# A two-helix minibinder against a MerR-type protein

The starting design was a 79-residue minibinder that laid two helices against an HTH MerR-type domain-containing protein from Actinomycetes. All structures and binding effects described here were computed, and none was measured.

Target sequence: MTVDGTMHIGELAERTGLSLRSLRHWDELGLVHASGRTEGGFRLYSEADEQRVRLIMSMKPFGFTLEELAELADAIEAAPADPLSALPDERATWFRDEMQRRRDKLARQLEDADELLERIRPS

Starting design: EDEDEDEDEDDEDDRLIMALYREAKRANRRAKRSLNRLVAALRNGDGGAAIIAQLFQVDKDIQKVRPLIRQLEYLMDRQ

Predicted structure:
């Protein structure tokens, strides 16, 4: 049933590791859109759709809502060199501030880890 | 004889502590390299998608360090 590099939802789930239930849910929410349909109406997904699912999955654990992840994924696809330029100014500012806050938090966590390892260095 | 068993157990604890410390240091160095790549990408003006992906990779690498440090602290506090 796969045609010209397209796949059904079952193969997409297998390739990405996302459950069929989650993929249907994401499609309903607009996080991923089928690239086409068979003559029987079954959804077909492309390799670009797979890449989008993988992108959203990689970002999901880190505190963004699914709607924010879709917004960010859309921006990345529209303007990969400068994704925030594809957003309204207020949203671009929000994402920029959030990314800066996360970077600062990660840098502090790494600095803390360095200090702890120096303090507990076995002799 | 009983003292020999105690000495063997102390030596084994020391080996475990040293092995765990080395693993924690390796994981921490990996996380530091990951952060440095993020900083370099920002300075070079790399595409925003790459910067976003690298940010999430840094978080993933740092999260591998924390449990190793906790376990190391636990083992050393028992001495």
């Amino acid at each position: 049933m796969t045609v010209d590099g397209t796949m059904h939802i079952g193969e997409l789930a297998e390739r990405t590791g996302l459950s069929l239930r989650s993929l249907r849910h994401w499609d309903e929410l607009g996080l991923v859109h089928a690239s086409g349909r068979t003559e029987g109406g079954f959804r077909l997904y492309s390799e670009a759709d797979e890449q989008r699912v993988r992108l959203i999955m990689s970002m999901k654990p880190f505190g963004f809502t699914l709607e924010e992840l879709a917004e960010l994924a859309d921006a990345i696809e529209a303007a990969p060199a400068d994704p925030l330029s594809a957003l309204p100014d207020e949203r671009a500012t929000w994402f920029r501030d959030e990314m800066q806050r996360r970077r600062d938090k990660l840098a502090r966590q790494l600095e803390d880890a360095d200090e702890l390892l120096e303090r507990i260095r076995p002799s | 004889e009983d003292e020999d068993e105690d000495e063997d157990e102390d030596d084994e604890d020391d080996r475990l502590i040293m092995a765990l410390y080395r693993e924690a240091k390796r994981a921490n160095r990996r996380a530091k390299r990951s952060l440095n790549r993020l900083v370099a990408a920002l300075r070079n003006g790399d595409g925003g998608a790459a910067i976003i992906a690298q940010l999430f990779q840094v978080d993933k690498d740092i999260q591998k360090v924390r449990p190793l440090i906790r376990q190391l602290e636990y083992l050393m506090d028992r001495q």

Binder helix 1 ran along the target from R103 to P122, with N28 hydrogen-bonded and K32 salt-bridged to target D114. Helix 2 began with backbone hydrogen bonds to the target loop at P80 and A81. It then set I52, L55 and F56 against a hydrophobic patch that included target F62, I76 and M99, and ended with M76 on target I120.

1. N28H left predicted affinity about level. Histidine traded the hydrogen bond to target D114 for one to the backbone of target L110 and packed more broadly, but binder K32 lost its salt bridge to D114. Gain and loss may have cancelled, and the starting design remained the running best.

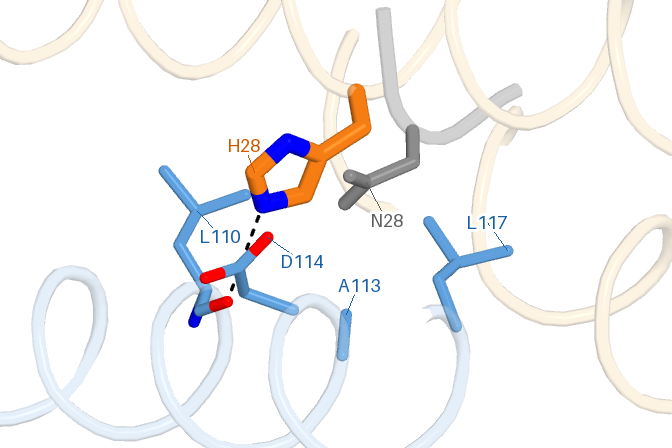
N28H near target L110, A113, D114 and L117, with the old side chain gray, the new one orange and the target blue, as in all close-ups. Dashes in these pictures mark polar contacts in a single prediction; a bond that most other predictions lack is treated as absent in the text.

2. With M76P, predicted affinity fell. Methionine had rested on target I120, whereas proline made no steady contact, and two backbone hydrogen bonds to the distant target loop also disappeared. Proline lacks the amide hydrogen a helix uses, so it may have disturbed helix 2 as well.

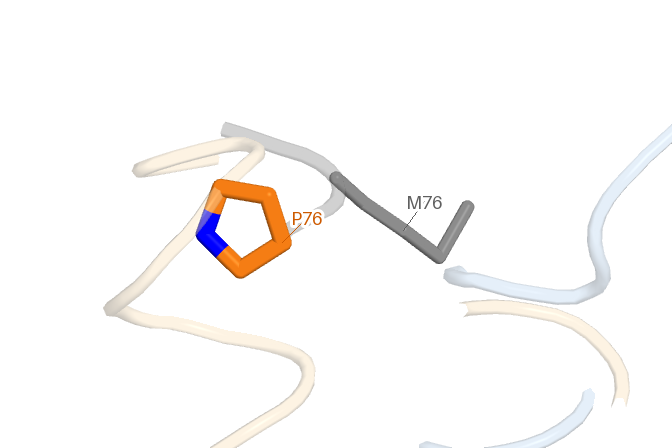
M76P, with the old binder laid onto the new pose and no target residue close enough to draw.

3. The predicted effect of I69W+E73I+M76Y was negative. Isoleucine at 69 had touched target A113, L116 and L117, but tryptophan kept only A113. Y76 still met target I120, and position 73 stayed peripheral. The pose shifted, perhaps because the larger rings fitted poorly against the target helix.

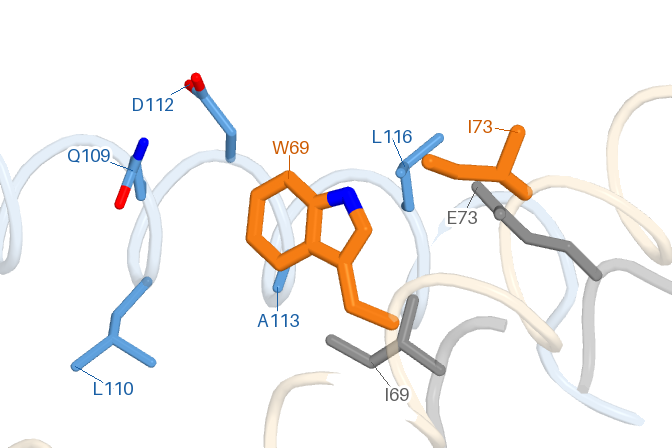
I69W+E73I near target A113 and L116, with the old binder laid onto the new pose.

4. A24S+L38I+D59Y raised predicted affinity and became the running best. Tyrosine kept the aspartate's contacts with target F62 and L106, and added packing and a backbone hydrogen bond at target P61. S24 settled against target L117, while I38 gave up target R103. Removing a charge from a hydrophobic patch plausibly helped, though this mutant could not separate the three edits.

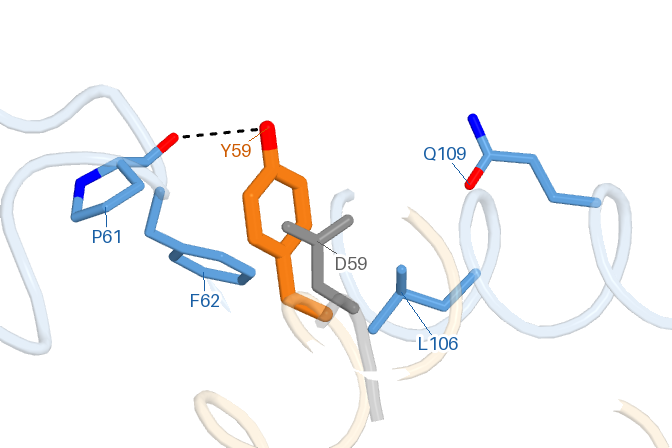
D59Y beside target P61, F62, L106 and Q109.

5. For K25Q+K32E+A49P, predicted affinity fell sharply. No reliable pose emerged, so only the old contacts offer clues. K32 had paired with target E111 and D114, which glutamate would be expected to repel. K25 had lain on target L117, and proline could not donate a backbone hydrogen bond in place of A49, which had bonded to target P80.

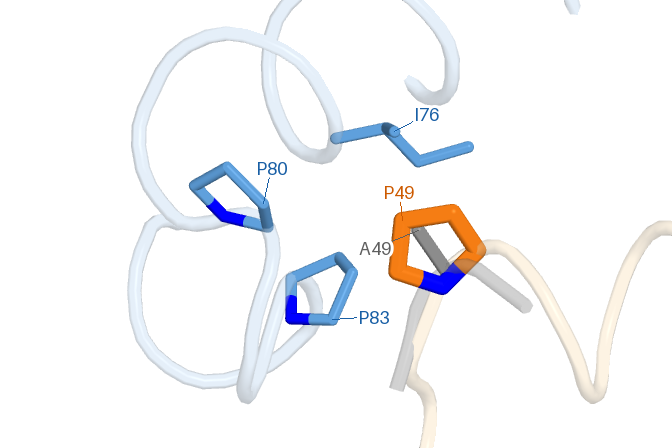
A49P near target I76, P80 and P83.

6. F56I+Y59T+I62Y made little difference to predicted affinity. I56 kept target M59 and F62, exchanging target F64 and L72 for S58. T59 retained only target P61, and Y62 covered the same target residues as the isoleucine had. The running best stood, though a level total can hide opposing effects.

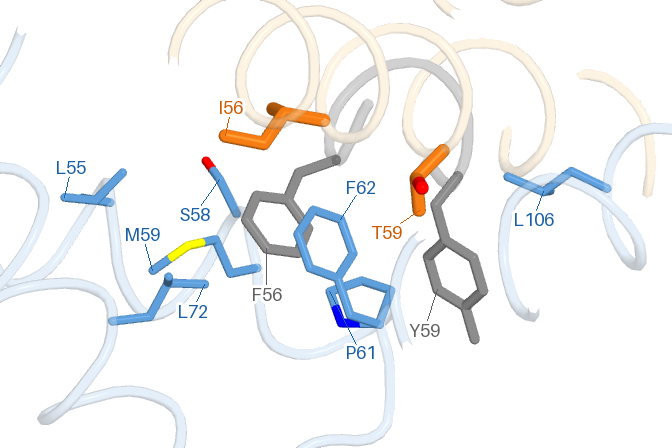
F56I+Y59T near target S58, M59, P61, F62 and L106.

7. The predicted effect of I52L was neutral, and it was not kept. Leucine preserved the contacts with target P83 and M99 and added I76. This hydrophobic pocket apparently accepted either shape of a side chain that size.

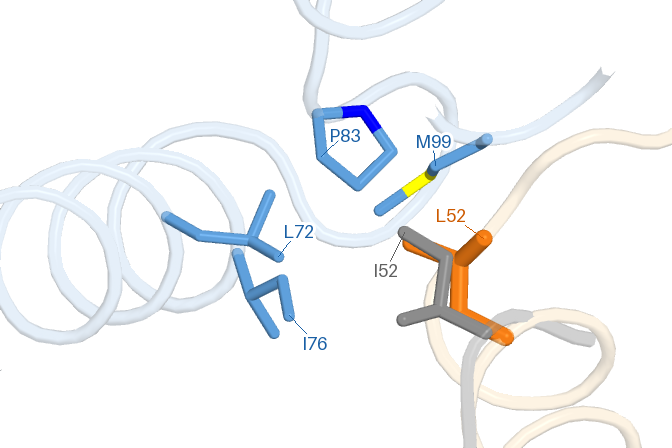
I52L among target L72, I76, P83 and M99.

8. K25Y+I52V+R66S had a strongly negative predicted effect. The complex could not be placed with confidence. K25 had packed on target L117 and I52 on target P83 and M99, while R66 had only grazed target Q109. Valine may have underfilled the pocket, but either other edit could have contributed.

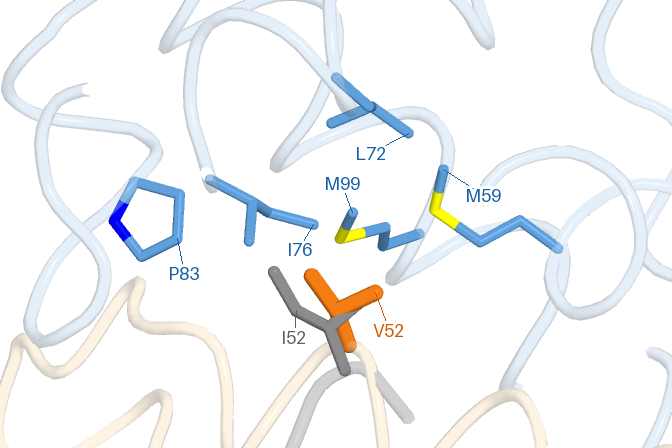
I52V among target M59, L72, I76, P83 and M99.

9. Predicted affinity fell with L55F. Leucine had touched target F62 and R103, and phenylalanine kept only F62. Binder L42 also left target R103, and A49 came away from target P80. The rigid ring was probably awkward here, loosening the packing nearby.

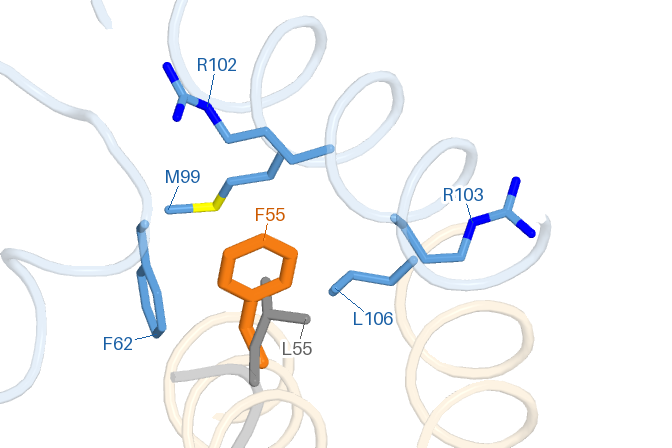
L55F among target F62, M99, R102, R103 and L106.

10. Y21E+L55I+E73G lowered predicted affinity steeply. With no dependable pose, the cause is uncertain. Glutamate removed a ring that had spanned target L117, R121 and P122. Isoleucine changed the branching beside target F62, and glycine may have weakened helix 2 at a position that scarcely met the target.

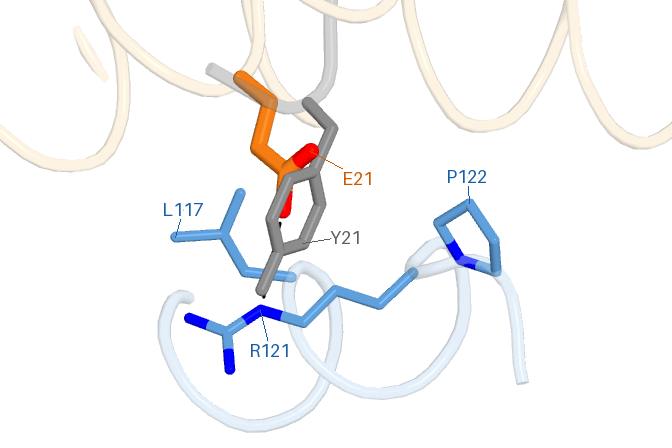
Y21E beside target L117, R121 and P122.

11. G48S had a positive predicted effect and was carried forward. Glycine had only brushed the target loop from P80 to P83, whereas serine packed on A81. That small addition may have seated the start of helix 2 better, and serine may also have steadied the backbone.

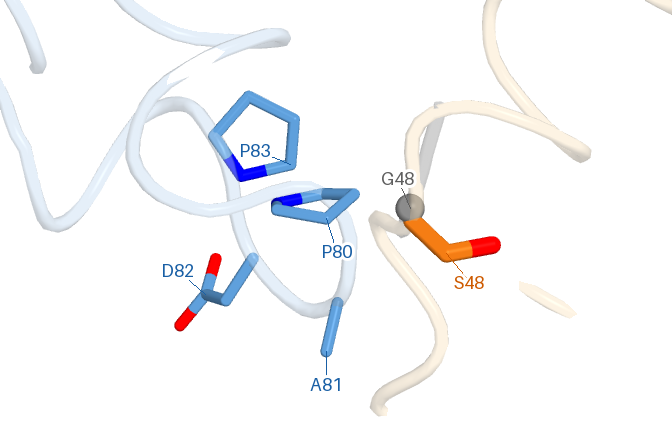
G48S against target P80, A81, D82 and P83.

12. After I17T, predicted affinity was essentially unchanged, so the running best kept isoleucine. Threonine still touched target P122, although binder M76 slipped off target I120. This edge of the interface seemed to tolerate a smaller, more polar residue.

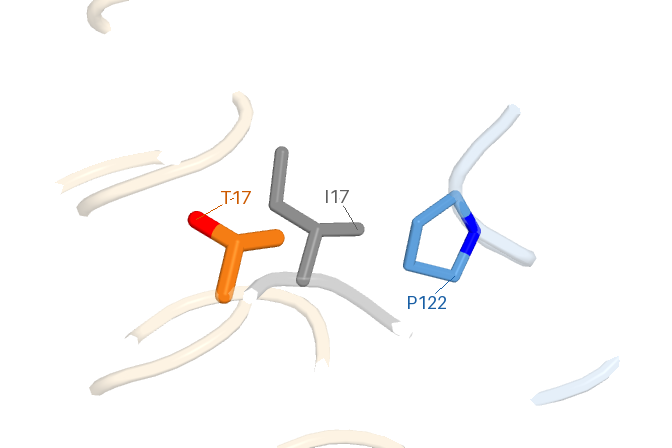
I17T next to target P122.

13. Predicted affinity rose with N28H+V39T+L42M, which became the running best. T39 hydrogen-bonded to target R103, which valine had only skimmed, and M42 extended the leucine's R103 contact to target M99 and Q100. H28 packed on target A113, D114 and L117, while binder K32 lost its D114 salt bridge. Binder S48 gained hydrogen bonds to target D82 and the L84 backbone. Since N28H alone had been neutral earlier, the other two edits are the likelier contributors.

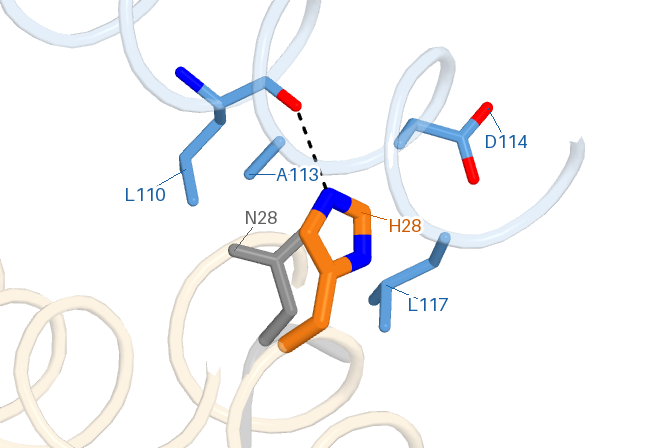
N28H alongside target L110, A113, D114 and L117.

14. M42L+A49D+L55Q produced a large fall in predicted affinity. L42 lost target M99 and Q100, D49 moved from target A81 and P83 toward I76 and P80, and binder S48 lost its loop hydrogen bonds. Q55 formed new hydrogen bonds to target R103 and the M99 backbone. These may not have repaid the cost of putting polar groups against a largely hydrophobic surface.

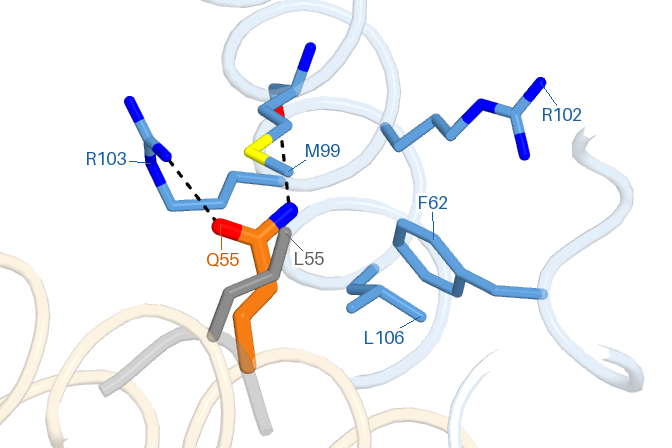
L55Q among target F62, M99, R102, R103 and L106.

15. The predicted effect of K25R+T39S+M76Q was negative. R25 added a salt bridge to target D114 while keeping the one to E118, and S39 still bonded to target R103. Q76 replaced packing on target I120 with a hydrogen bond to its backbone, and binder M42 and I51 each lost a contact. Exposed polar pairs compete with water, so they perhaps could not offset the lost packing.

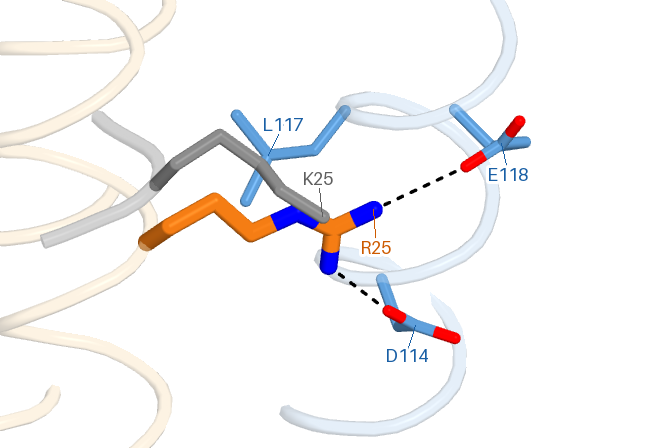
K25R near target D114, L117 and E118.

16. H28N+M42L+Y59D, which restored three starting residues, lowered predicted affinity. N28 regained its hydrogen bond to target D114 but packed less, L42 made no lasting contact, and D59 lost target P61. As in mutant 14, the loop hydrogen bonds of binder S48 vanished, suggesting that M42 helped hold this end in place.

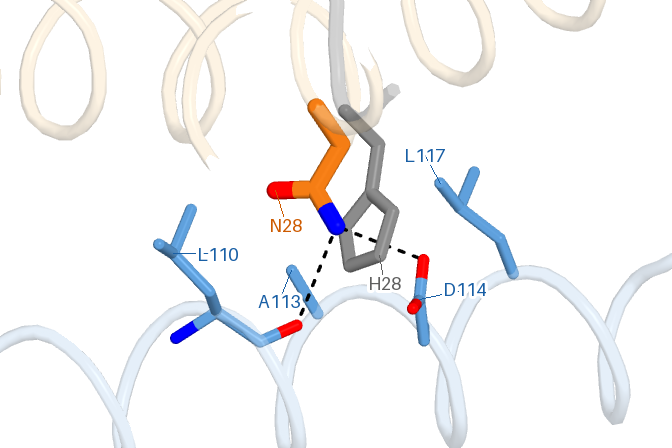
H28N alongside target L110, A113, D114 and L117.

17. Y59T left predicted affinity much the same and was not adopted. Threonine touched target P61 but gave up F62 and L106. The aromatic ring was therefore dispensable, and any benefit of D59Y may have come from losing the charge or reaching P61.

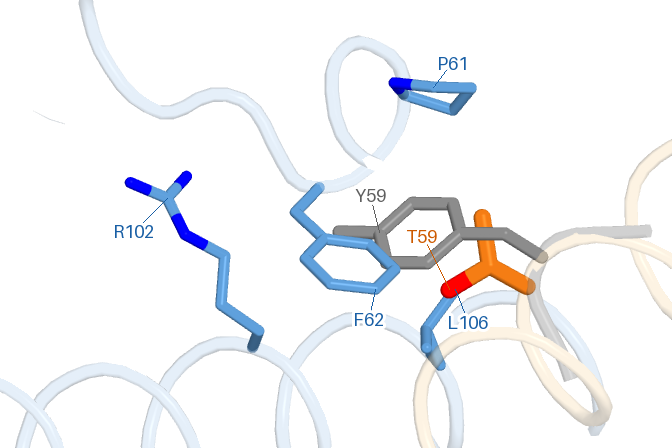
Y59T near target P61, F62, R102 and L106.

18. With F56I, predicted affinity rose, giving a new running best. Isoleucine kept target S58 and F62 and added M59. Binder L35 also reached target L106, and binder L55 reached target R102. The smaller side chain probably let the surfaces settle closer, a benefit that other edits or a different background may have hidden in mutant 6.

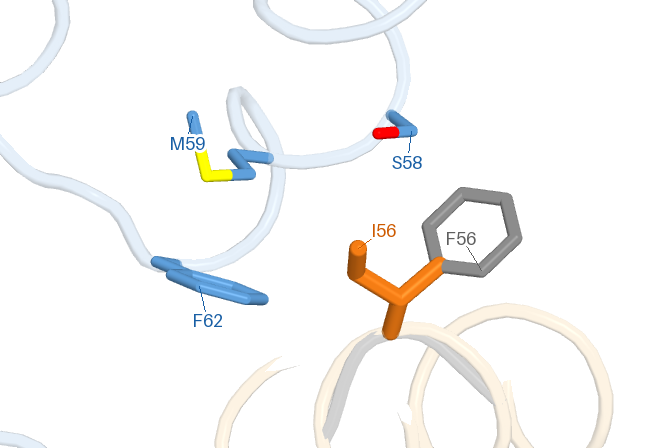
F56I against target S58, M59 and F62.

19. M18W+H28N+I52W had a large negative predicted effect. W18 still touched only target P122, and N28 again traded packing for a bond to target D114. W52 kept target L72 and M99 but exchanged I76 and P83 for F64, while binder S48 lost two loop hydrogen bonds. Tryptophan may have been too large for that pocket, though it was not tested alone.

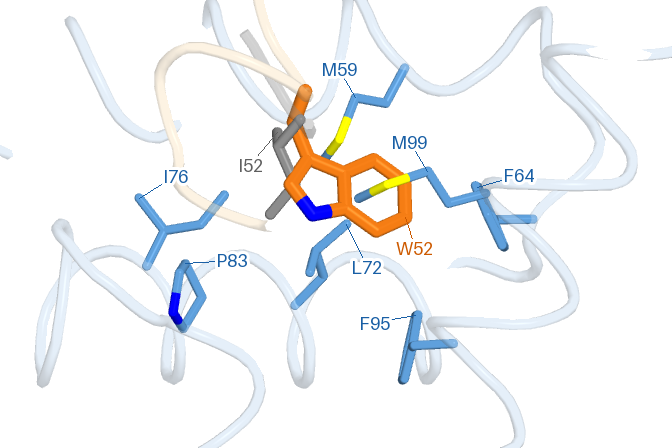
W52 of the I52W edit among target F64, L72, I76, P83 and M99.

Mutant 18 was the best overall, carrying A24S+N28H+L38I+V39T+L42M+G48S+F56I+D59Y. Its predicted affinity was far above that of the starting design, and its modelled interface was confident.

Final design: EDEDEDEDEDDEDDRLIMALYRESKRAHRRAKRSLNRITAAMRNGDGSAAIIAQLIQVYKDIQKVRPLIRQLEYLMDRQ

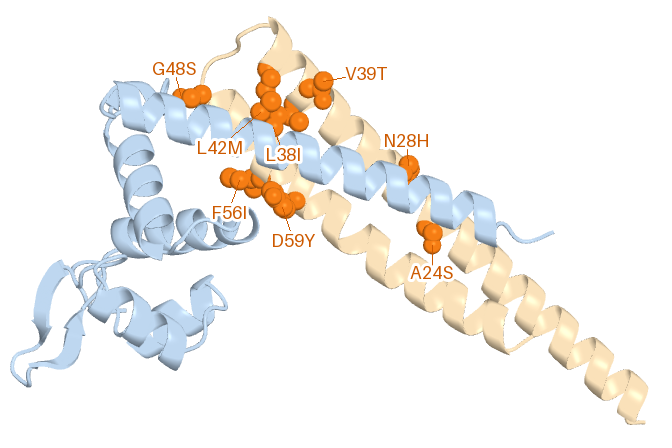
The final complex, with the target pale blue, the binder pale orange and the side chains that differ from the start as orange spheres.

For this target, the predictions favor medium aliphatic side chains on helix 2: isoleucine or leucine at binder 52, leucine at 55 and isoleucine at 56, facing the patch around target F62 and M99. Tyrosine or threonine served at 59, beside target P61. At the target loop they favor serine at 48, apparently supported by T39 and M42 near target R103. Along the target's last helix, the best design kept binder Y21, K25, H28, L35, I62, I69 and M76, mostly in hydrophobic contact, though few were tested singly.

The predictions disfavor phenylalanine at binder 55 and proline at 76. Evidence from combined edits also cautions against tryptophan at 52 or 69, acidic residues at 21, 32 or 49, and giving up hydrophobic packing for extra hydrogen bonds.